# A nanobody against the abasic site processing protein of Pseudidiomarina

Our target is the abasic site processing protein from Pseudidiomarina: MCGRMNVIAAPITQYLQEQLGLDFQTVDNSDLRPTQRVDVIMSSQRGLLQVTTHWGIQPTWAKHALINAKVETAAQKTTFKRAYAESRCLIPVSGWYEWRLENERKQKYLFSARNQQPLLMAGIVFKGKQGPELVTFTTAPTPTCAVYHDRMPLIIPSQHIDYWFNSTPAQLDAVARHVEDDAIAVERA

Our starting nanobody, numbered sequentially along the chain, is: EVQLLESGGGLVQPGGSLRLSCAASGRTSSLYMMGWFRQAPGKGREFVATILIVLGFTYYGDSVKGRFTISRDNSKNTAYLQMNSLRAEDTAVYYCAAISNPAIYLPPPSSYQYWGQGTQVTVSS

Predicted starting complex, target first:
């Protein structure tokens, strides 16, 4: 389950200014967990802008908070389909964490861009009772990531940002715009 | 710079209605949130309502939820507070406030960068 992110604010701010001309101001969090603040990029008629969210939603029918949605099925799920159509976002991160059971212990691994630039995770935003709430998308792992976990975050390469924001769910479902396997590095944390 | 100007306050009977307006001028294209706070004599400022401009999401203080509605006219850079079913305890100076920078969810009054001068609402028989 993709439930831990690494956010190093200064490189993210620099990257978004250089790539998008976006003034993005976030905070360092090397152990970003569900319920915590997550700054995201959304699209509007005025262009790209920052929105501050909290990670996760709690539907009345759910036993536990929902922090992820499978991108493969989100367009058909009552819980996610409207947000997938209308409220997509990108989450700038430095990386994410997964744990793998090794010798009866869970070993922590950090996943990041091989070129050491920020990654853009895909997600959707909901109206919460006390502010915007984020659910991140997961997808099938690339071969490198599959060694560690059976899901990975959906990551949008920077050249496909406009496609992510401007396409319909049907168009997005028809053509994957996920990062290539060789763009991700893994290290023991 | 952003300047905020409230209007629409006044005297009203219990159960009555008022609509407050807050006109924003200056660099309004950068606004992230607009909202309303109120202050009764001898009390601190109380959160009333806010609207997250880009998404149109609205949030309300518990004491006004169901009775007050915040809205915004983007073409006029104006936020409105429709106050229905007014009660004596709603008597206060109402302040419009705004934030230009993205902020954490339900920010405290100290996070608001711009404030109007206030408009008096008095609910009395």
């Amino acid at each position: 389950m993709c439930g831990r992110m690494n956010v190093i604010a200064a490189p993210i701010t620099q990257y978004l200014q250089e790539q998008l001309g976006l003034d993005f101001q976030t905070v360092d969090n090397s152990d970003l967990r569900p319920t915590q603040r997550v700054d995201v990029i959304m699209s509007s008629q005025r262009g790209l802008l920052q929105v501050t969210t909290h990670w996760g939603i709690q539907p009345t029918w759910a036993k536990h908070a929902l922090i992820n949605a499978k991108v493969e099925t989100a367009a058909q799920k009552t819980t996610f389909k409207r947000a997938y159509a209308e409220s997509r976002c990108l989450i700038p991160v430095s990386g994410w964490y997964e744990w793998r059971l090794e010798n009866e212990r869970k070993q922590k691994y950090l996943f990041s861009a091989r070129n050491q630039q920020p990654l853009l995770m895909a997600g959707i935003v909901f109206k919460g009772k006390q502010g915007p709430e984020l659910v991140t998308f997961t997808t099938a792992p690339t071969p490198t990531c599959a060694v560690y976990h059976d899901r990975m975050p959906l990551i949008i390469p920077s050249q496909h940002i406009d496609y992510w924001f401007n396409s319909t769910p049907a168009q997005l479902d028809a053509v994957a715009r996920h990062v290539e396997d060789d763009a991700i590095a893994v290290e023991r944390a | 710079e952003v300047q905020l100007l409230e209007s629409g306050g006044g005297l009203v009977q219990p159960g009555g209605s008022l609509r407050l307006s807050c006109a924003a001028s200056g660099r309004t294209s950068s606004l992230y949130m607009m909202g309303w706070f109120r202050q009764a004599p001898g009390k601190g400022r109380e959160f009333v309502a806010t609207i997250l401009i880009v998404l149109g999401f609205t949030y309300y203080g518990d004491s006004v939820k169901g009775r007050f509605t915040i809205s915004r006219d983007n073409s006029k850079n104006t936020a409105y507070l429709q106050m229905n079913s007014l009660r004596a305890e709603d008597t206060a100076v109402y302040y419009c406030a705004a934030i230009s920078n993205p902020a954490i969810y339900l920010p405290p009054p100290s996070s608001y960068q711009y404030w109007g001068q206030g408009t008096q609402v008095t609910v009395s028989s």

Every structure and binding effect we discuss is computed, and none is measured.

## 1. L52F, F57L and A103T

Due to L52F, F57L and A103T, the predicted interaction is severely undermined. In the starting binder, CDR2 residue L52 touches the target's P132, and F57 lies against the target's F126, K127 and P132. A103, in CDR3, only grazes the target's T52.

The mutant cannot be placed reliably, so we have no new contacts to read. Losing the ring at 57 may hurt, but we cannot separate the swaps. The starting design remains the parent, our best so far and the basis for the next mutant.

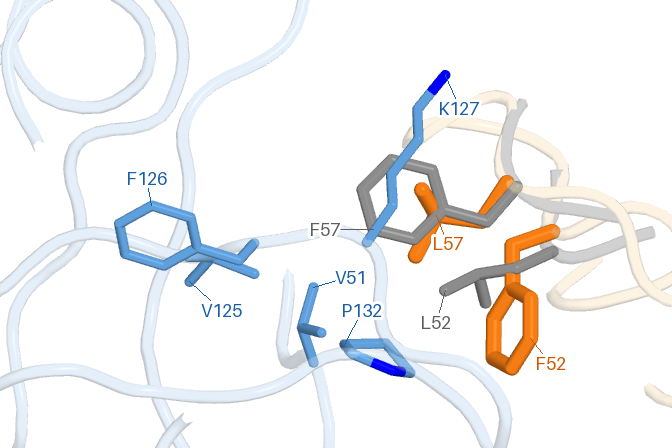
F57L and L52F near target V51, V125, F126, K127 and P132, with old side chains in gray, new ones in orange and target residues in blue. Here and below, any dashes link polar atoms that lie close in one sampled model; the description keeps to bonds found in a majority of the models.

## 2. A103R

Computed for A103R: essentially unaltered binding to the target. Where alanine skims the target's T52, arginine reaches the target's Q25. The binder's V54 also picks up target S44, and its Y105 picks up target T52 and T53. So this position seems to have room for a long side chain, but the extra contacts bring no clear benefit. We keep the parent.

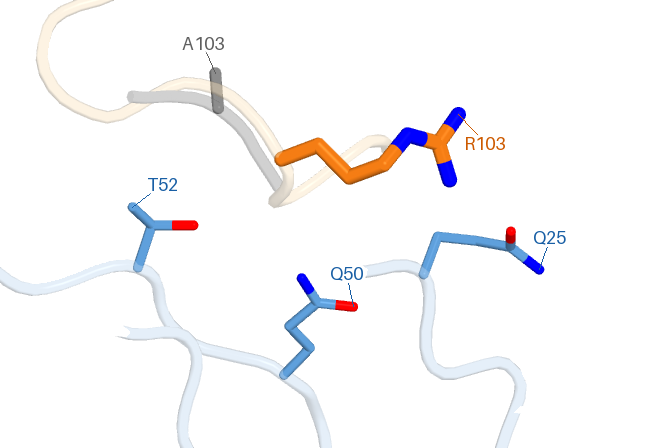
A103R with target Q25, Q50 and T52.

## 3. Y59I and L106M

Introduced into the binder, Y59I and L106M give a predicted affinity that is badly compromised. In the parent, Y59 of CDR2 rests against K127 and G131 in a target loop, while L106 of CDR3 brushes Q130 in that same loop. No trustworthy binding mode emerges for the mutant. Isoleucine may be a poor substitute for a flat ring here, though methionine could share the blame. Neither swap stays.

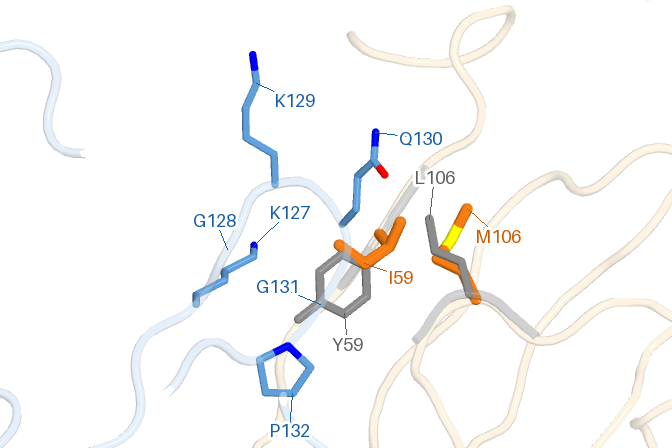
Y59I and L106M, with the mutant laid onto the parent's pose beside target residues K127 to P132.

## 4. Y32W, P102Y and Y105F

Due to Y32W, P102Y and Y105F, the modelled interaction is undermined. The parent's Y32, in CDR1, touches target V51 and hydrogen-bonds to the backbone of target T52. In CDR3, P102 meets target Q50, and Y105 meets target H54 and Q130.

These swaps remove both tyrosine hydroxyls and put a large ring in place of a compact proline. With the mutant's placement uncertain, we cannot say which matters most, and we drop them all.

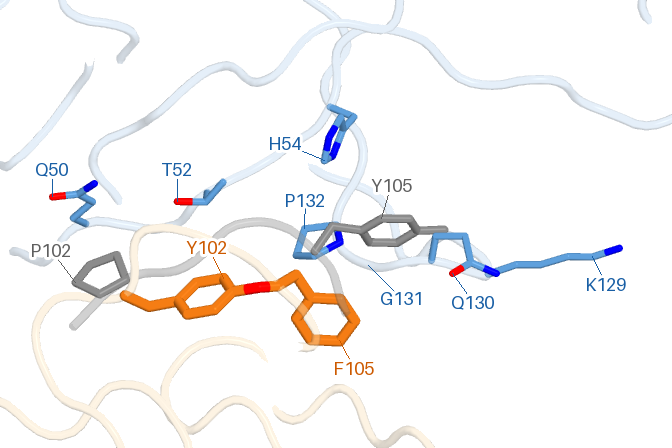
Y105F and P102Y near target Q50, T52, H54 and K129 to P132.

## 5. F57W

Computed for F57W: tighter binding to the target. Tryptophan keeps phenylalanine's contacts with target F126, K127 and P132, and extends to V125. Meanwhile, the binder's Y105 takes up a contact with target P132, and its L52 gives one up.

This patch is largely nonpolar, if we include the hydrocarbon stem of the lysine, and the broader ring probably covers it more fully. This mutant becomes the parent.

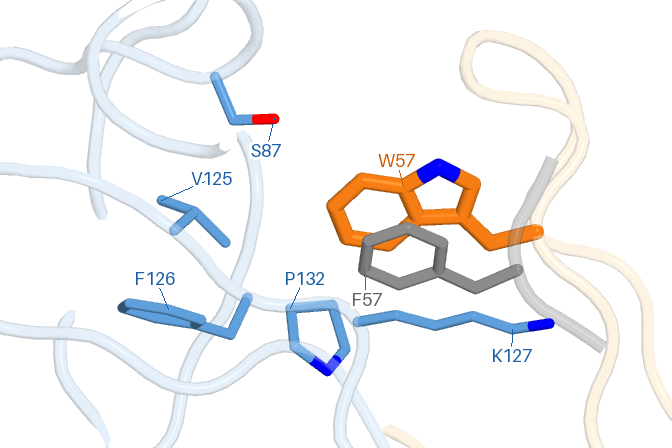
F57W with target S87, V125, F126, K127 and P132.

## 6. Y32F and Y59R

Introduced into the binder, Y32F and Y59R give a computed affinity that is heavily compromised. In our current parent, both tyrosines hydrogen-bond to the target's backbone, Y32 at T52 and Y59 at K127. Y59 also lies along target K127, K129, Q130 and G131.

Phenylalanine has no hydroxyl to offer, and arginine brings positive charge toward a loop that already carries lysines. Either could hurt, but the mutant has no dependable pose to inspect. The parent stands.

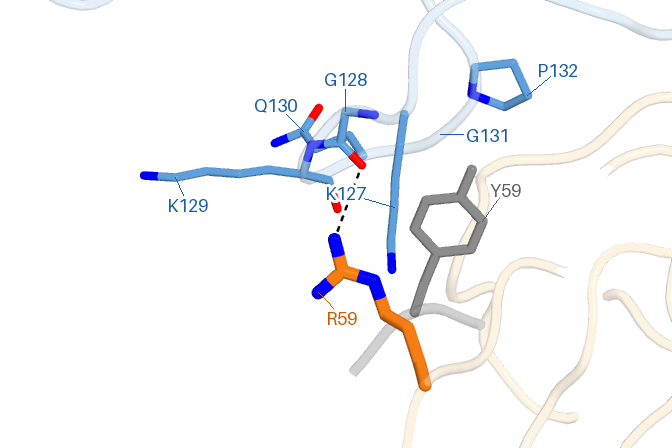
Y59R beside target residues K127 to P132.

## 7. Y32F

Due to Y32F alone, the predicted interaction is undermined. The phenylalanine ring touches target V51, but the hydrogen bond to the backbone of target T52 is gone. Only the hydroxyl has been removed, so that bond is the likely explanation. Notice also that this loss is smaller than with Y32F and Y59R together, which suggests that Y59R does harm of its own. We keep the tyrosine.

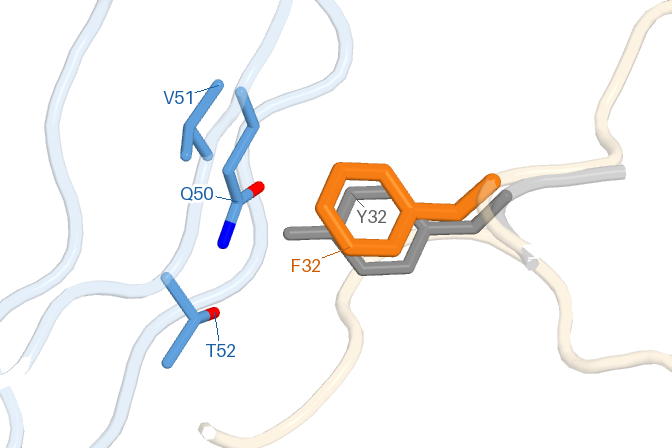
Y32F with target Q50, V51 and T52.

## 8. V54D

Computed for V54D: stronger binding to the target. In the parent, this CDR2 valine leans on target L49. Aspartate keeps that contact and adds a salt bridge to R46, in a target loop. Elsewhere, the binder's I104 gains target H54, and its Y105 loses a hydrogen bond to the backbone of target G131.

The charge pairing plausibly accounts for the gain, since valine has nothing comparable to offer an arginine. We carry D54 forward.

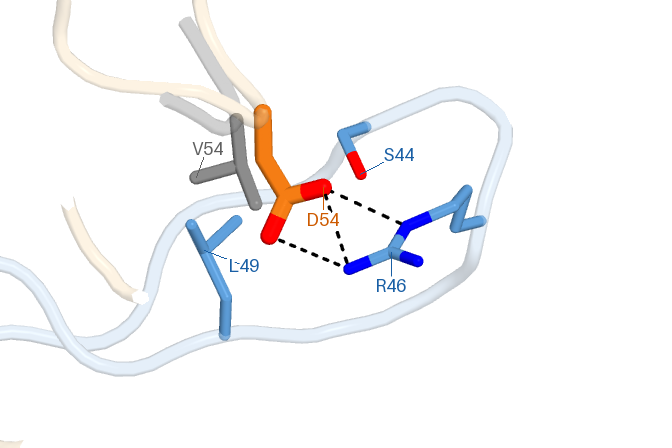
V54D with target S44, R46 and L49.

## 9. T58P and I104F

Introduced into the binder, T58P and I104F give a predicted affinity that is improved. At 58, in CDR2, proline preserves the backbone hydrogen bond to target K127 and also sets its ring against that lysine. At 104, in CDR3, isoleucine contacts target T52 and H54, whereas phenylalanine only skims R37 and T52.

The contacts point toward the proline, but this pair alone cannot assign the credit. Both swaps enter the parent.

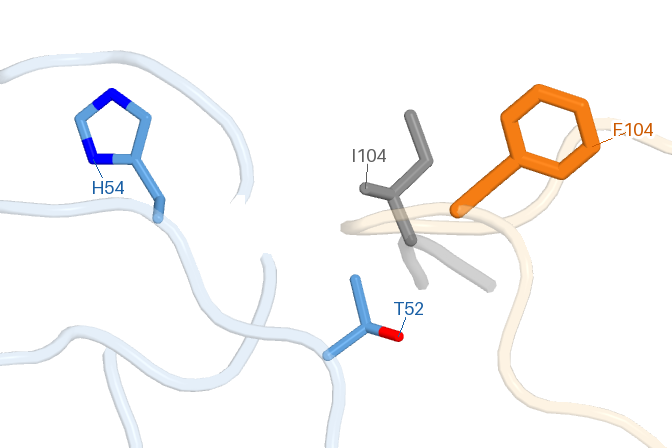
I104F with target T52 and H54.

## 10. Y105I

Due to Y105I, the modelled interaction is essentially undisturbed. The binder's tyrosine spans target T53, H54, Q130 and G131. Isoleucine lets go of the strand residues and sits against the loop, at Q130, G131 and P132. The binder's L55 gains target V51, while its L106 loses target Q130. Apparently, position 105 can do without an aromatic ring. With no clear gain, the parent stays.

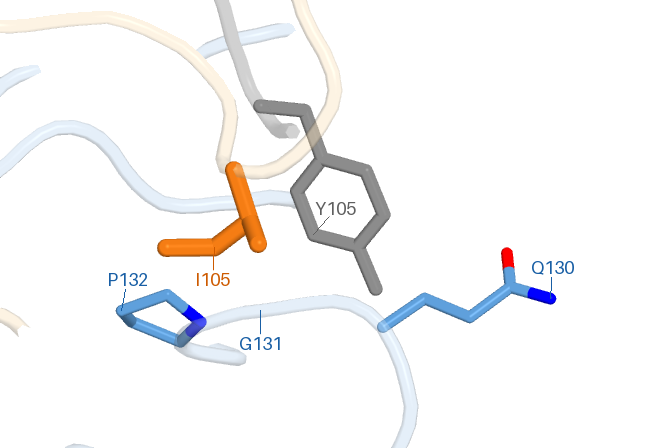
Y105I near target Q130, G131 and P132, with the parent laid onto the mutant's pose.

## 11. P102F, F104Q and L106K

Computed for P102F, F104Q and L106K: weaker binding to the target. Phenylalanine at 102 still meets target Q50, but lacks the backbone hydrogen bond that P102 makes to target T52. The binder's A103 now makes such a bond instead. Q104 is as loosely engaged as F104, and K106 adds a hydrogen bond to target Q130, which leucine simply touches.

So new hydrogen bonds do not guarantee a gain. The contacts single out no culprit, and we discard the set.

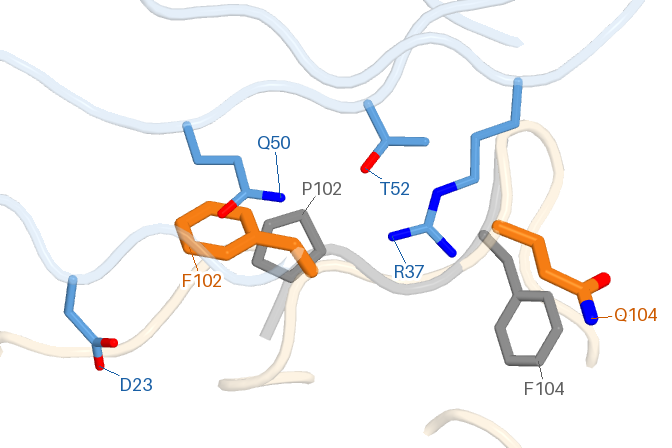
P102F and F104Q near target D23, R37, Q50 and T52.

## 12. Y105R

Introduced into the binder, Y105R gives an expected affinity that is severely compromised. Arginine abandons tyrosine's contacts with target T53, H54, Q130 and G131, and only brushes R37, Q50 and T52. The whole binder shifts. Its Y32 and Y59 lose their hydrogen bonds to the target's backbone, and its D54 leaves target L49. New contacts from binder L31, Y32 and L52 do not compensate.

Since isoleucine is tolerated, losing the ring is an unlikely explanation. Positive charge may be unwelcome near the target's R37, K127 and K129. We keep the parent.

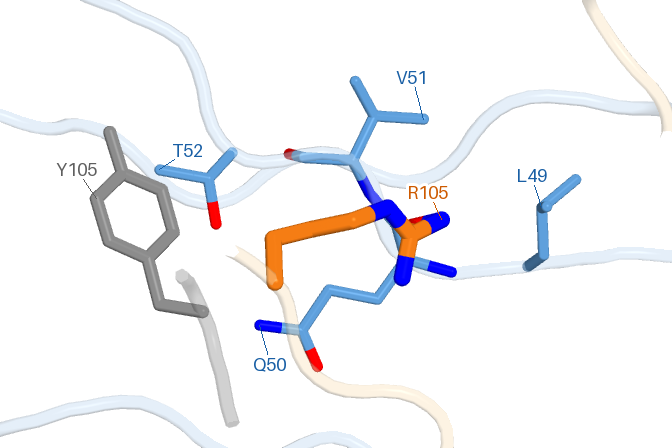
Y105R near target L49, Q50, V51 and T52, with the parent laid onto the mutant's pose.

## 13. P58T

Due to P58T, the predicted interaction is undermined. Restoring threonine preserves the backbone hydrogen bond to target K127, but removes the ring's contact with that residue. Here we have isolated one half of the earlier pair, and proline does contribute, perhaps through that contact and perhaps by stiffening CDR2. P58 stays.

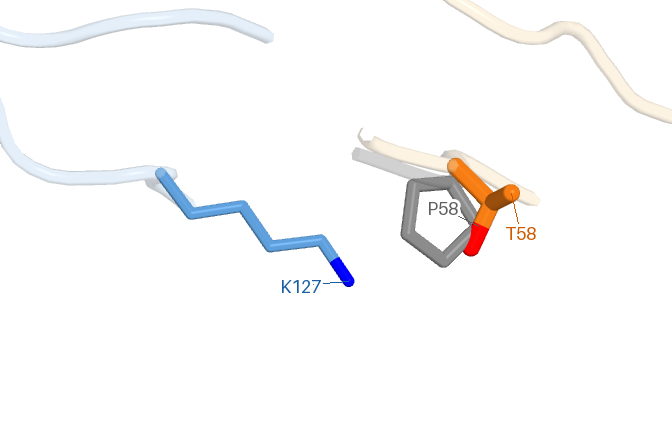
P58T with target K127.

## 14. P102D

Computed for P102D: weaker binding to the target. The parent's proline sits against target Q50, and its backbone hydrogen-bonds to target T52. Aspartate makes only glancing contact with either. Both earlier mutants with an aromatic ring here also lose ground, although they carry other swaps. Proline may hold CDR3 in a shape that fits this strand, and we retain it.

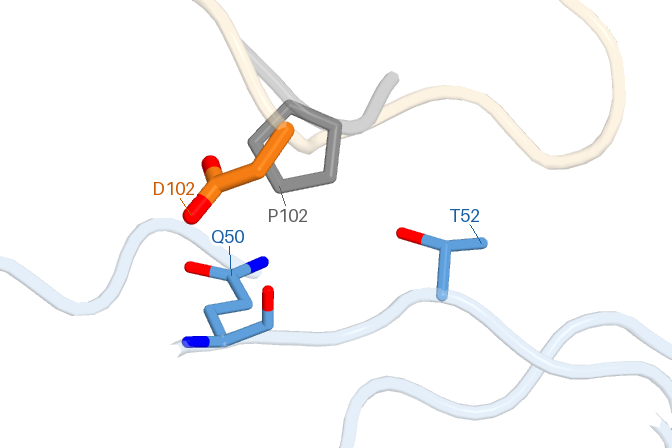
P102D with target Q50 and T52.

## 15. Y32L

Introduced into the binder, Y32L gives a predicted affinity that is greatly compromised. Leucine loses both the contact with target V51 and the hydrogen bond to the backbone of target T52, and merely grazes Q50. The binder's L31 gains a backbone hydrogen bond to target R46, and its D54 reaches target S44, without making up the loss.

Phenylalanine, in an earlier parent, touches V51 and costs less. We can infer that both ring and hydroxyl matter, and Y32 remains.

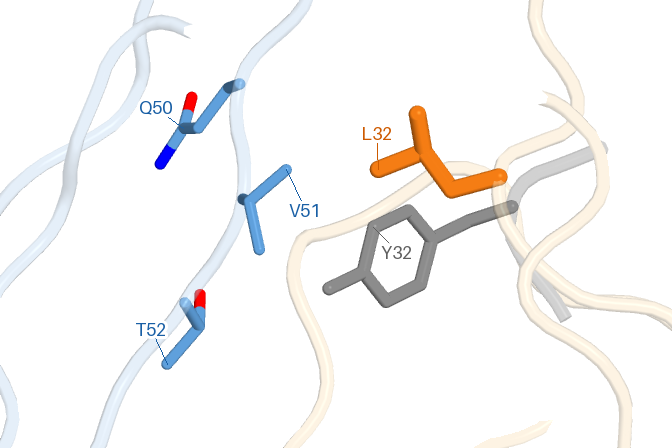
Y32L with target Q50, V51 and T52.

## 16. M33A, N101D and Y105E

Due to M33A, N101D and Y105E, the modelled interaction is reinforced. Positions 33 in CDR1 and 101 in CDR3 have no persistent target contact, before or after. Glutamate at 105 gives up tyrosine's broad footprint and just brushes target Q130. Next door, the binder's L106 gains target G131, and its P107 gains target Q130.

The contacts do not readily explain the gain. Added negative charge may suit this basic surface, or CDR3 may settle differently, but no swap is tested alone. All three join the parent.

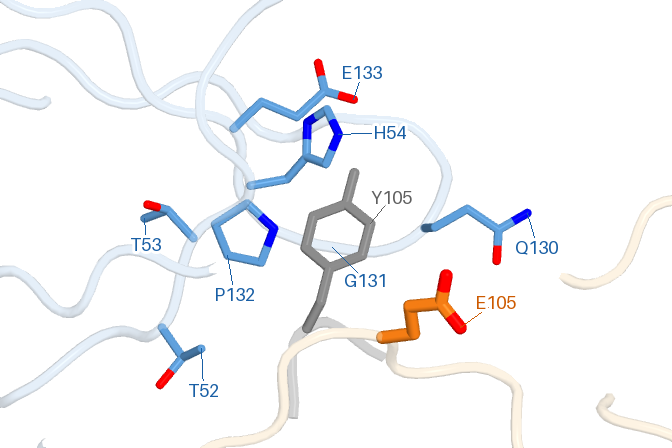
Y105E near target T52, T53, H54 and Q130 to E133.

## 17. F104Y, L106I and P107A

Computed for F104Y, L106I and P107A: weaker binding to the target. In this parent, F104 lies across target Q36, R37, T52, T53 and H54, whereas tyrosine keeps only T53 and H54. I106 preserves the backbone-to-backbone hydrogen bond with target Q130, but loses leucine's contact with G131. A107 loses proline's contact with target Q130. Each swap thins the interface, so the cost may be shared, and we take none forward.

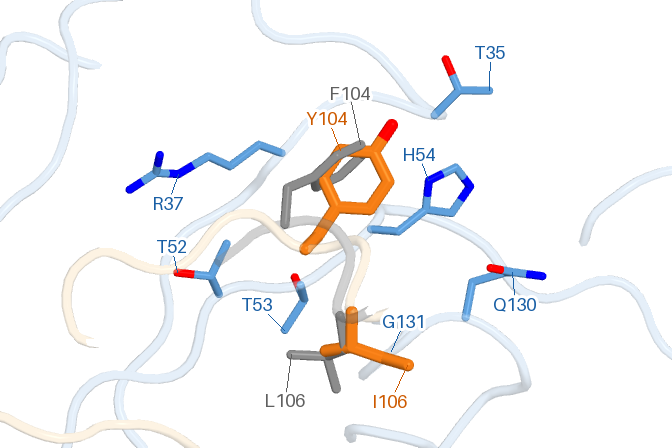
F104Y and L106I near target T35, R37, T52, T53, H54, Q130 and G131.

## What this target wants

Our best design is mutant 16, predicted to bind far better than the start. It carries M33A, V54D, F57W, T58P, N101D, I104F and Y105E.

Its sequence is: EVQLLESGGGLVQPGGSLRLSCAASGRTSSLYAMGWFRQAPGKGREFVATILIDLGWPYYGDSVKGRFTISRDNSKNTAYLQMNSLRAEDTAVYYCAAISDPAFELPPPSSYQYWGQGTQVTVSS

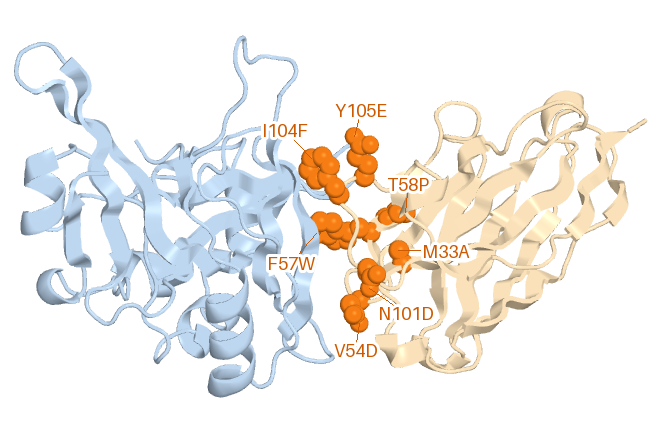
The final complex, with the target in pale blue, the binder in pale orange and side chains that differ from the start as orange spheres.

In the binder's CDR2, the predictions favor an acid at 54 to pair with target R46, and tryptophan at 57 to cover the patch around target M42, V125, F126 and P132. They favor proline at 58 against target K127, and retaining tyrosine at 59 along the loop from K127 to G131. The binder's L52 and L55 add nonpolar contacts.

In CDR3, they favor proline at 102 beside target Q50. The binder's F104 covers the target strands around R37 and H54, while its L106 and P107 hold target Q130 and G131, though none of these three is tested alone. Position 105 accepts tyrosine, isoleucine or, alongside M33A and N101D, glutamate. In CDR1, tyrosine at 32 outperforms both single replacements, even though it is not among the final model's steady contacts.

Finally, the predictions argue against arginine at binder position 105 and probably 59, against removing the ring or hydroxyl at 32, and against giving up the prolines at 58 and 102.